The target is the ribosomal-protein-alanine N-acetyltransferase RimI from Chloroflexus.

Target sequence: MREDDIPAVQVIERQSQMTPWSAQTYRREIQNRQACRYVVARADTRPPNGTPPQPDYPLLLRMLQRLGLIGPSPDQRALIVGYGGIWLNETSGHITTIAVAPPHRRRGVGELILNALIDGAYELNAQYLSLEVRVSNLTAQRLYLKYGFRPVGQRAHYYIDNQEDALVMWTDPITTTSYKERLRELRRQLYERLRQQADQVVADNPSSGPSVG

Starting minibinder sequence: GIKMKFKVQELEIDARVEPREIGGRKFLIALMLVRFLGSKIKTPVPLDLMLPYDMSEEEAKEEIREYIENLLE

In silico complex, binder last:
């Protein structure tokens, strides 16, 4: 993540049921290379015709749209489809955020971001991974279980918006050969799944893909 | 916490700034109500913003202003 990415990250943040961070909060986190890693997931290159046109909304409606309260986001220029962050907290790489823009969800982007944050944890010399997740977010919990996170506690009324509990999850040591072998296999499966998704798009659009035969 | 009320373009910002801790790290949170001046819509829009813990009142105000102005662009 670079400082120029912050405006696009804030758009995704607003669409993701999270307390937004100010630009200065992100700048300080990006600069703290001894304790933090922040990553972005990018889509394909921008369209050759440049910036897509913005809808012509009145000021009030434009603000509501940019807050993610109505309609689709008008800003496509950044091509950022997700982001995440990790903090080193003593021996634990604490994952602070994984967020994916709504049109790109359930396509492996969140899992790609998780993998990049695990690499960040190794760069920070973390021994463990940890996070909090909403008890209602079963999709995220399932992803974390797959990567070796296990429930170790629960925090009452952790999320301000709806007073929802947080499930606290930790891994076993990530520095073991056993964990690194698991991670390699999970990455292989992820890349195969992403490749199959790309092939399905080509099959659904034969004029844009290679000819059969 | 700190209370502030100010204008950004056609908006009135009514904010309360309080300490917040996440994952053992300290922040400030601005809890805001945003009102559109000159609109027939009188319901304020609630908005939160996480700020660095060490911001002064004036620094927090300017950071909130920047955030709101970017939403209007």
């Amino acid at each position: 993540m670079r400082e120029d990415d912050i405006p696009a990250v804030q758009v995704i943040e607003r669409q993701s049921q999270m307390t937004p961070w100010s630009a200065q909060t992100y700048r300080r986190e990006i600069q703290n290379r001894q304790a933090c890693r922040y990553v972005v997931a990018r889509a394909d290159t921008r369209p050759p015709n440049g910036t897509p046109p913005q809808p012509d909304y009145p000021l009030l409606l434009r603000m509501l749209q940019r807050l993610g309260l109505i309609g689709p986001s008008p800003d496509q220029r950044a091509l950022i489809v997700g982001y995440g962050g990790i903090w080193l907290n003593e021996t634990s790489g604490h994952i602070t955020t994984i967020a994916v823009a709504p049109p790109h969800r359930r396509r492996g982007v969140g899992e790609l971001i998780l993998n990049a944050l695990i690499d960040g944890a190794y760069e920070l010399n973390a021994q463990y991974l940890s996070l909090e997740v909403r008890v209602s977010n079963l999709t995220a919990q399932r992803l974390y279980l797959k990567y070796g996170f296990r429930p170790v506690g629960q925090r009452a009324h952790y999320y301000i918006d709806n007073q929802e509990d947080a499930l606290v999850m930790w891994t076993d040591p990530i520095t073991t050969t056993s964990y690194k072998e698991r991670l390699r296999e999970l990455r292989r499966q992820l890349y195969e799944r992403l490749r199959q998704q790309a092939d399905q798009v080509v099959a659904d659009n034969p004029s844009s893909g290679p000819s059969v035969g | 916490g700190i209370k502030m009320k100010f204008k950004v373009q056609e908006l009135e910002i009514d904010a309360r700034v309080e300490p917040r801790e996440i994952g053992g790290r300290k922040f400030l949170i601005a809890l805001m109500l945003v009102r559109f001046l000159g609109s027939k819509i009188k319901t304020p829009v609630p908005l939160d913003l996480m700020l660095p813990y060490d911001m002064s009142e004036e620094e927090a105000k300017e950071e909130i202003r920047e955030y709101i102005e970017n939403l209007l662009e």

Every structure and every effect on binding described here is predicted by computation rather than measured.

How does the starting design respond to the mutations I41Y/L71Q?

Result. The variant underperforms it in silico. Binder loop residue 41 rests against target Leu60 as either isoleucine or tyrosine. In the binder's helix, Gln71 gains hydrogen bonds to target Arg14 and Arg66 but gives up leucine's contact with target Leu67. Polar bonds may be poor compensation for that hydrophobic contact, though the tyrosine could also contribute. The starting design remains the current lead.

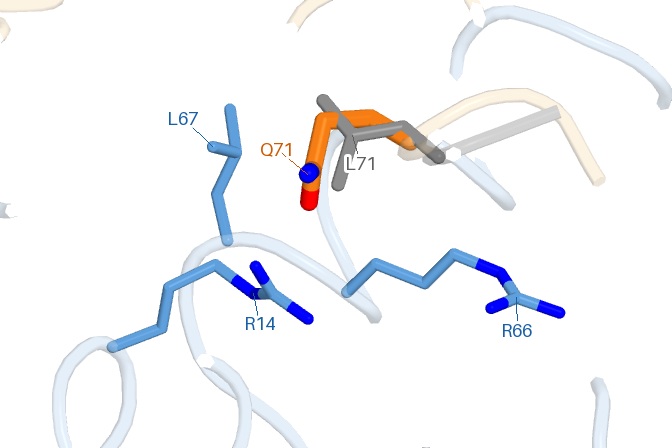
L71Q is shown with the old side chain in gray, the new one in orange, and target Arg14, Arg66 and Leu67 in blue. Here and below, any dashes link polar atoms that lie close in one sampled model; the description keeps to bonds found in a majority of the models.

What follows from I22V/M50S/L51H/Y67E?

Result. These mutations are predicted to destabilize the complex severely, leaving no reliable binding pose. In the current lead, Met50 of the fourth strand lies against target Thr19 and Trp21 and pairs its backbone with target Pro20 and Ser22. Binder Ile22 meets target Trp87, binder Tyr67 covers target Pro20, and binder Leu51 only grazes the surface. Removing so much nonpolar surface probably undermines the strand's docking, and the variant is dropped.

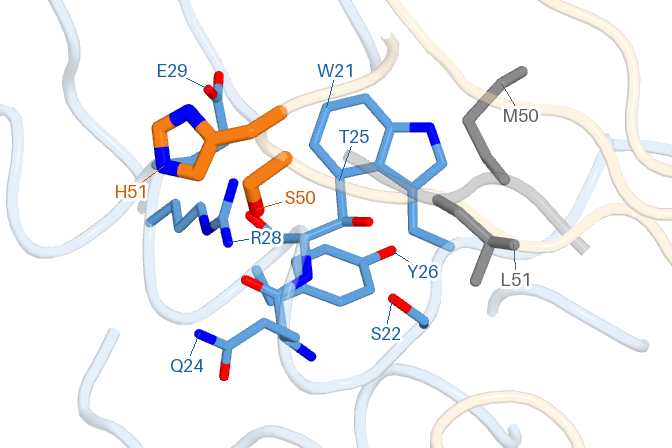
M50S/L51H is overlaid on the earlier pose, near target Trp21, Ser22 and Thr25.

What is the effect of I41H/E63R?

Result. The pair underperforms badly in silico and is discarded, with no dependable pose. In the current lead, helix residue Glu63 hydrogen-bonds to target Ser22 and the backbone of target Ala23 and Gln24, where a helix begins. A carboxylate suits the exposed amide groups at such a site, whereas arginine cannot accept their hydrogen bonds. That is a plausible cause, although binder Ile41, beside target Leu60, changes too.

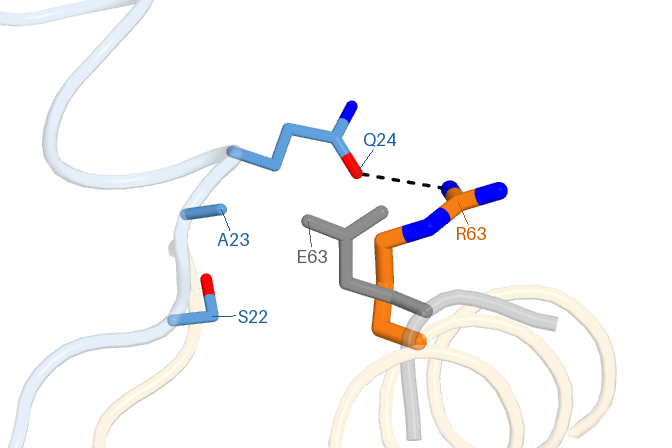
E63R is shown with target Ser22, Ala23 and Gln24.

How does R20V/R25K/F36E/P52D compare with the current lead?

Result. It underperforms in silico and is not kept. Binder Lys25 still touches target Trp87 but lacks arginine's salt bridge to target Glu29. Binder Glu36 trades contact with target Met63 for hydrogen bonds to the backbone of target Leu59 and Leu60. Binder Asp52 replaces proline's packing with polar bonds to target Thr25 and Arg28, while binder Val20 still reaches target Ile160. The new bonds apparently do not repay the losses.

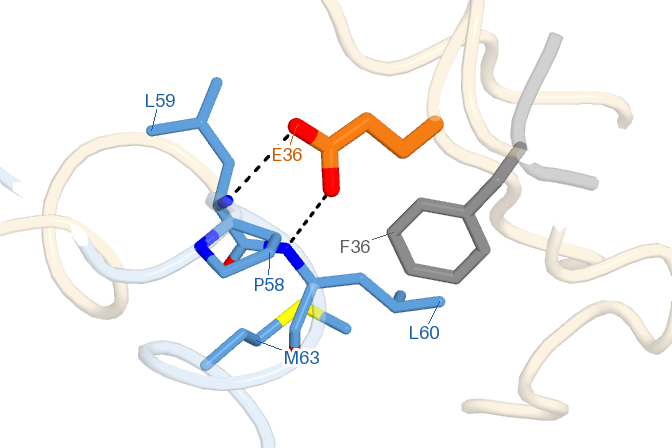
F36E appears beside target Pro58, Leu59, Leu60 and Met63.

What happens with F36Y/E63K?

Result. Strong destabilization of the complex is predicted, and the binder cannot be placed with confidence. Tyrosine adds a hydroxyl where binder Phe36 meets target Leu60 and Met63. Lysine, like arginine, cannot stand in for binder Glu63 as a hydrogen-bond acceptor, which seems the likelier problem. The current lead stands.

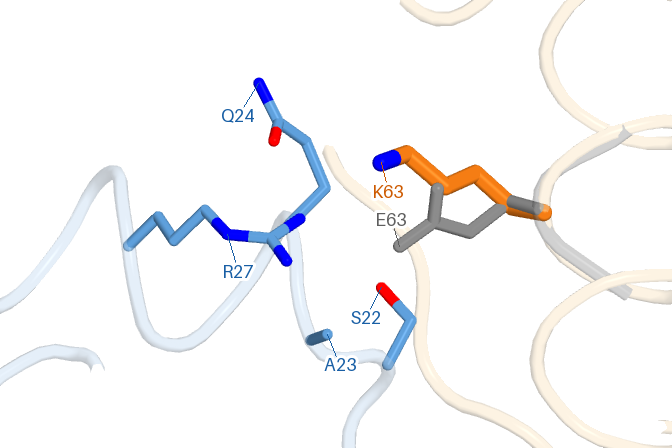
E63K is laid onto the earlier pose, facing target Ser22, Ala23, Gln24 and Arg27.

How does L47E/E66R fare?

Result. This variant underperforms in silico and is set aside. Binder Leu47 and Glu66 only brush target Leu67 and Arg27, respectively, yet after their replacement other binder residues lose contact with target Leu59, Met63 and Leu64. A new charge near this hydrophobic patch may shift how the binder sits.

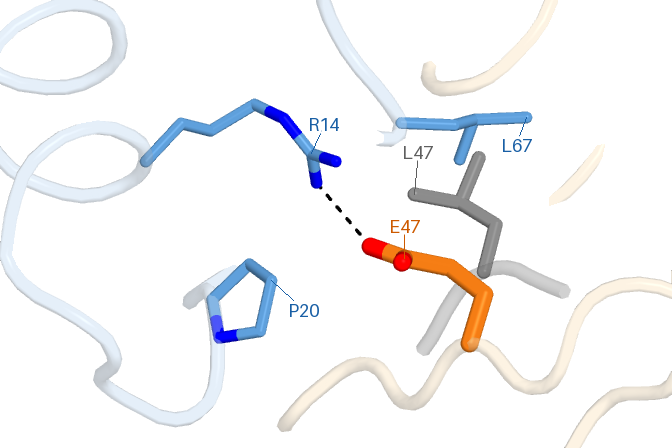
L47E is drawn with target Arg14, Pro20 and Leu67.

What does R20G/E66R do?

Result. It is predicted to destabilize the complex greatly, and no convincing pose emerges. Binder Arg20, in the second strand, normally leans on target Ile160. Earlier variants carrying R20V or E66R still docked, so suspicion falls on glycine, which has no side chain and tends to weaken strands. Neither mutation is retained.

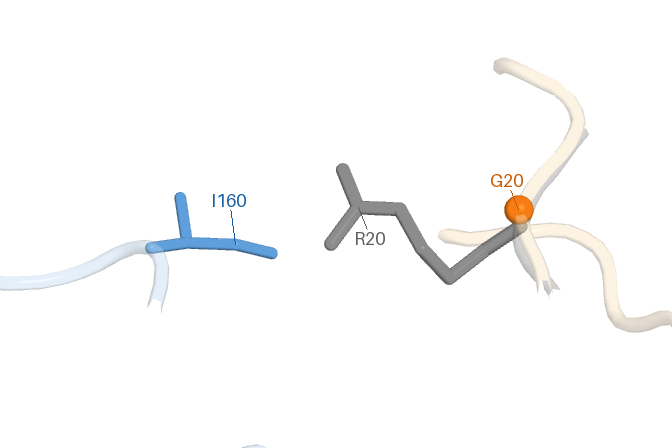
R20G is superimposed on the earlier pose next to target Ile160.

What comes of combining R25P/E63K?

Result. The combination underperforms by a wide margin in silico, lacks a trustworthy pose and is rejected. Proline removes binder Arg25's bridge to target Glu29 and may distort the third strand. Binder Glu63 is again replaced by a positive residue. The repeated outcome implicates that reversal, although it never appears alone.

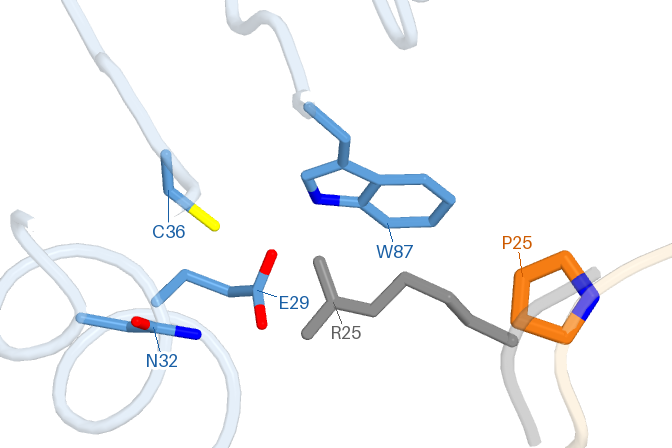
R25P is placed on the earlier pose among target Glu29, Asn32, Cys36 and Trp87.

Where does F27Y/V45I stand against the current lead?

Result. The two perform about equally in silico. Binder Tyr27 keeps phenylalanine's contacts with target Thr25 and Trp87, and binder Ile45 keeps valine's with target Leu64. These conservative mutations seem to preserve the local fit, although binder Ile22 slips off target Trp87. The current lead is unchanged.

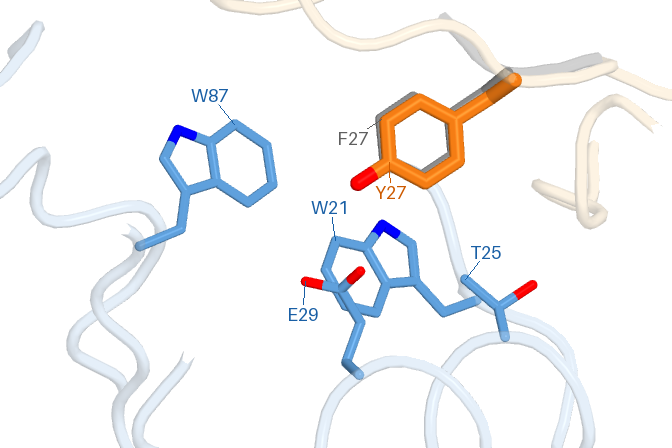
F27Y is seen with target Trp21, Thr25, Glu29 and Trp87.

What is the effect of I22F/M55F?

Result. The variant outperforms the starting design in silico and becomes the current lead. Where binder Ile22 touched target Trp87, Phe22 extends from the second strand to target Trp21, Thr96 and Tyr158. Binder Phe55 meets target Gln24 as methionine did, and binder Val45 loses target Leu64. A larger ring plausibly fits the aromatic surroundings of position 22 better, but either mutation could contribute.

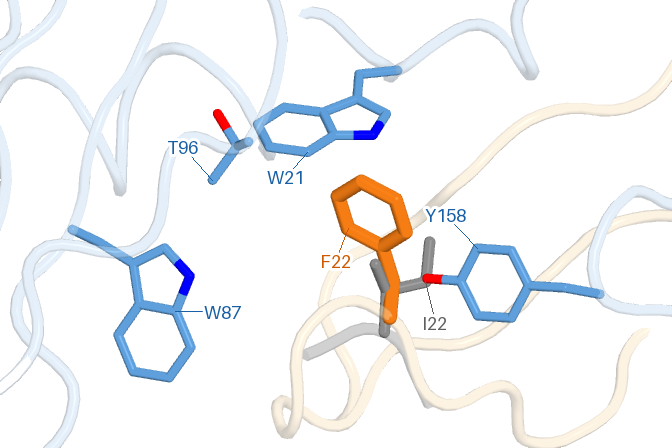
I22F is shown among target Trp21, Trp87, Thr96 and Tyr158.

How does the current lead respond to R25K/M50E?

Result. The mutations are predicted to destabilize the complex sharply, with no credible pose, and are dropped. An earlier variant with R25K still docked, which points toward M50E. Glutamate would put a charge against target Thr19 and Trp21, perhaps disrupting the adjoining backbone pairing. Like the serine variant, this suggests that binder position 50 needs a hydrophobic side chain.

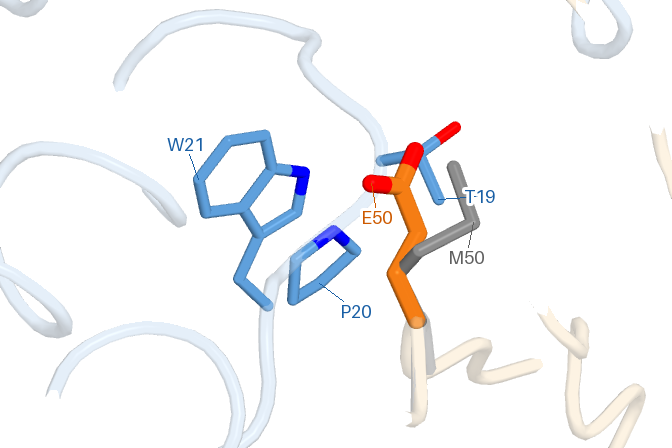
M50E is overlaid on the earlier pose beside target Thr19, Pro20 and Trp21.

What follows from F27D/D54A?

Result. This variant underperforms heavily in silico and is discarded. Binder Asp27 loses the ring's contact with target Thr25, and binder Ala54 cannot form aspartate's salt bridge to target Arg28. Binder Met50 also loses its backbone hydrogen bonds to target Ser22. Fresh contacts appear elsewhere, suggesting that the binder has shifted into a poorer fit.

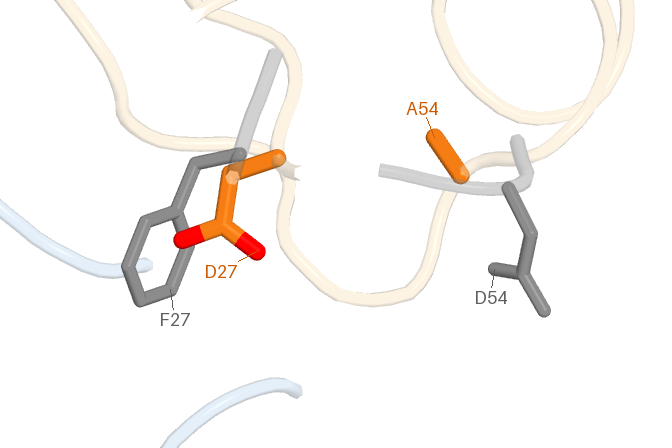
F27D/D54A is shown with the old binder laid onto the new pose and no target residue near enough to draw.

How does D54P/F55Y fare?

Result. It is predicted to destabilize the complex, so the current lead stays. Binder Pro54 forfeits the salt bridge to target Arg28, and neighbouring Tyr55 only skims target Gln24, against which phenylalanine rested. Both variants lacking Asp54 fit the idea that this binder loop benefits from a negative charge, though neither isolates it.

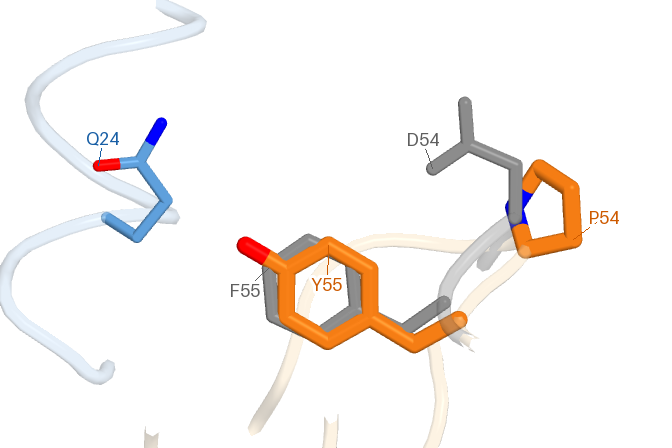
D54P/F55Y appears near target Gln24, with the old binder laid onto the new pose.

What happens with F27Y/V45I/N70Q/E73R?

Result. The set is predicted to stabilize the complex, and the variant becomes the current lead. Binder Tyr27 reaches target Trp21 as well as Thr25, and binder Ile45 restores contact with target Leu64. Binder Gln70 lightly touches the target, while the backbones of binder Arg73 and Gly23 hydrogen-bond to target Arg66 and Tyr158, respectively. Binder Phe22 leaves target Trp21. Since F27Y/V45I was neutral before, the gain may come from N70Q/E73R or from the changed background.

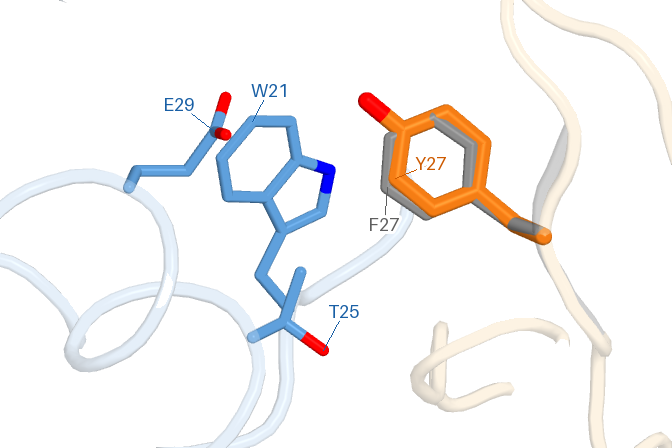
F27Y is drawn with target Trp21, Thr25 and Glu29, the old binder superimposed on the new pose.

What does R20Y/D48N do?

Result. The variant outperforms the current lead in silico and replaces it. Binder Tyr20 only grazes target Tyr158 and Ile160, and binder Asn48 is as loosely engaged as aspartate was. These contacts do not explain the gain. The effect may be indirect, as binder Phe22 now also lies against target Tyr159.

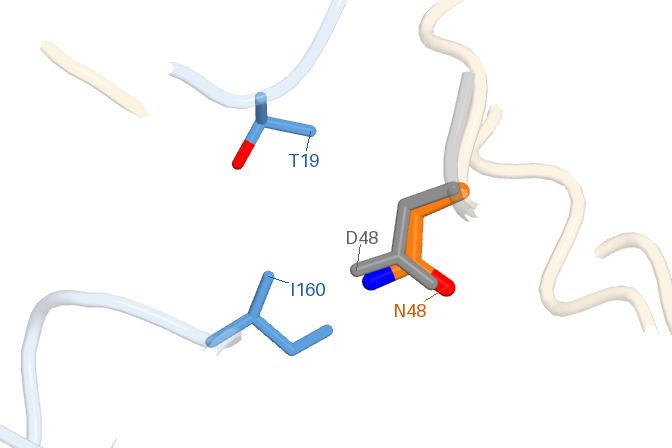
D48N is shown beside target Thr19 and Ile160.

How does L49M/F55W compare?

Result. It underperforms markedly in silico and is not kept. In the binder's fourth strand, Leu49 spans target Pro20, Trp21 and Ser22, whereas Met49 retains only Ser22. Binder Trp55 still meets target Gln24, but binder Met50 loses a hydrogen bond to target Ser22 and binder Pro52 leaves target Thr25. Leucine's branched shape probably helps seat the strand, though tryptophan's bulk may also disturb it.

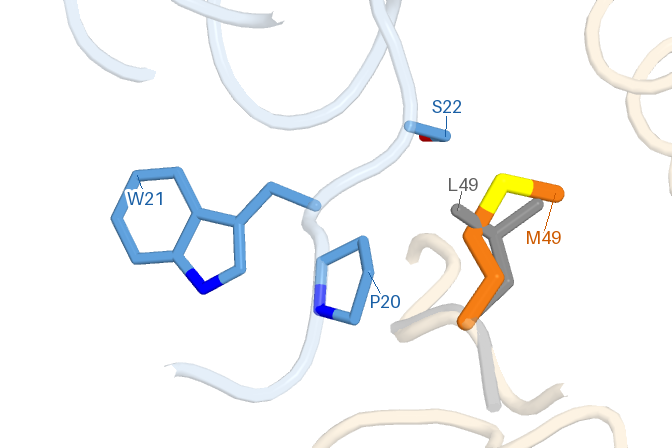
L49M is seen with target Pro20, Trp21 and Ser22.

What is the effect of F22I/Q70E?

Result. The pair is predicted to destabilize the complex and is dropped. Binder Ile22 keeps target Tyr158 but loses Tyr159, consistent with a preference for a ring here. Binder Glu70 exchanges glutamine's hydrogen bond to target Gln10 for one from its backbone to target Arg66. Either loss could account for the outcome.

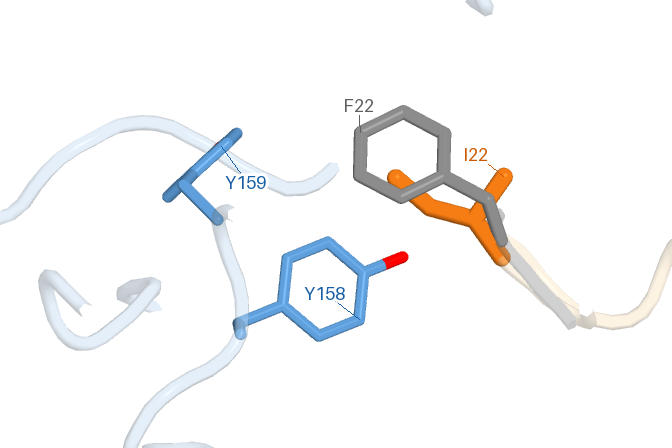
F22I appears alongside target Tyr158 and Tyr159.

What comes of R25L/L71A?

Result. The variant falls far behind, underperforming the current lead in silico, and is rejected. Binder Leu25 stays against target Trp87 but cannot pair with target Glu29. Binder Ala71 loses leucine's contacts with target Arg14, Met63 and Leu67, and binder Gln70 releases target Gln10. Separate parts of the interface thus seem to loosen together.

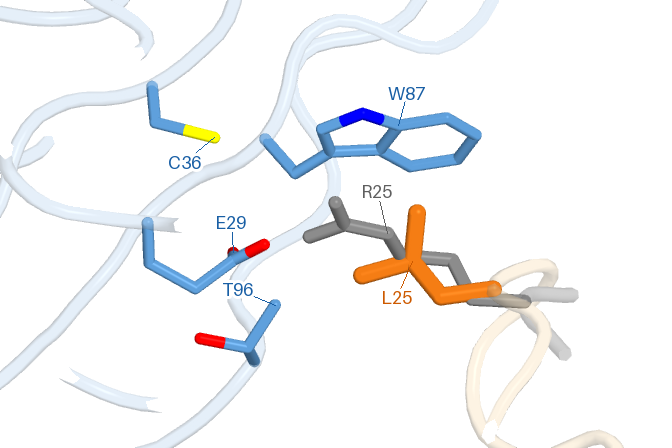
R25L is shown with target Glu29, Cys36, Trp87 and Thr96.

The best design overall carries R20Y/I22F/F27Y/V45I/D48N/M55F/N70Q/E73R. It far outperforms the starting design in silico, and its interface is predicted with confidence.

Final sequence: GIKMKFKVQELEIDARVEPYEFGGRKYLIALMLVRFLGSKIKTPIPLNLMLPYDFSEEEAKEEIREYIEQLLR

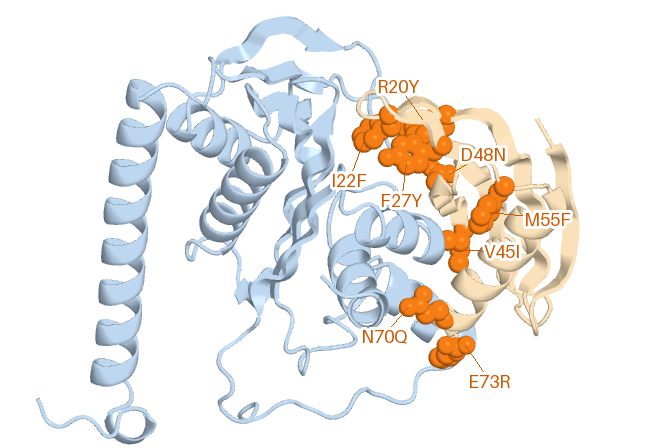
The whole final complex shows the target in pale blue and the binder in pale orange, with side chains that differ from the start as orange spheres.

The predictions favor a binder that lays a strand along target residues Thr19 to Ser22, with backbone hydrogen bonds supported by a branched Leu49 and a hydrophobic Met50. Around it they favor specific polar partners: binder Glu63 at the start of the target helix bearing Ala23 and Gln24, binder Arg25 opposite target Glu29, and binder Asp54 opposite target Arg28.

Aromatic side chains appear to suit binder position 22, against target Tyr158 and Tyr159, and binder position 27, against target Trp21 and Thr25. The best design also places Phe55 on target Gln24. The target's hydrophobic helix from Leu59 to Leu67 is best served by nonpolar residues, here binder Phe36, Ile45, Leu71 and Leu72.

Because the mutations come in groups, these individual preferences are inferences. Within that limit, the predictions disfavor a positive charge at binder position 63, polar replacements at 50, an acid at 27, a small or polar residue at 71, loss of either salt bridge, and glycine or proline at strand positions 20 and 25, respectively.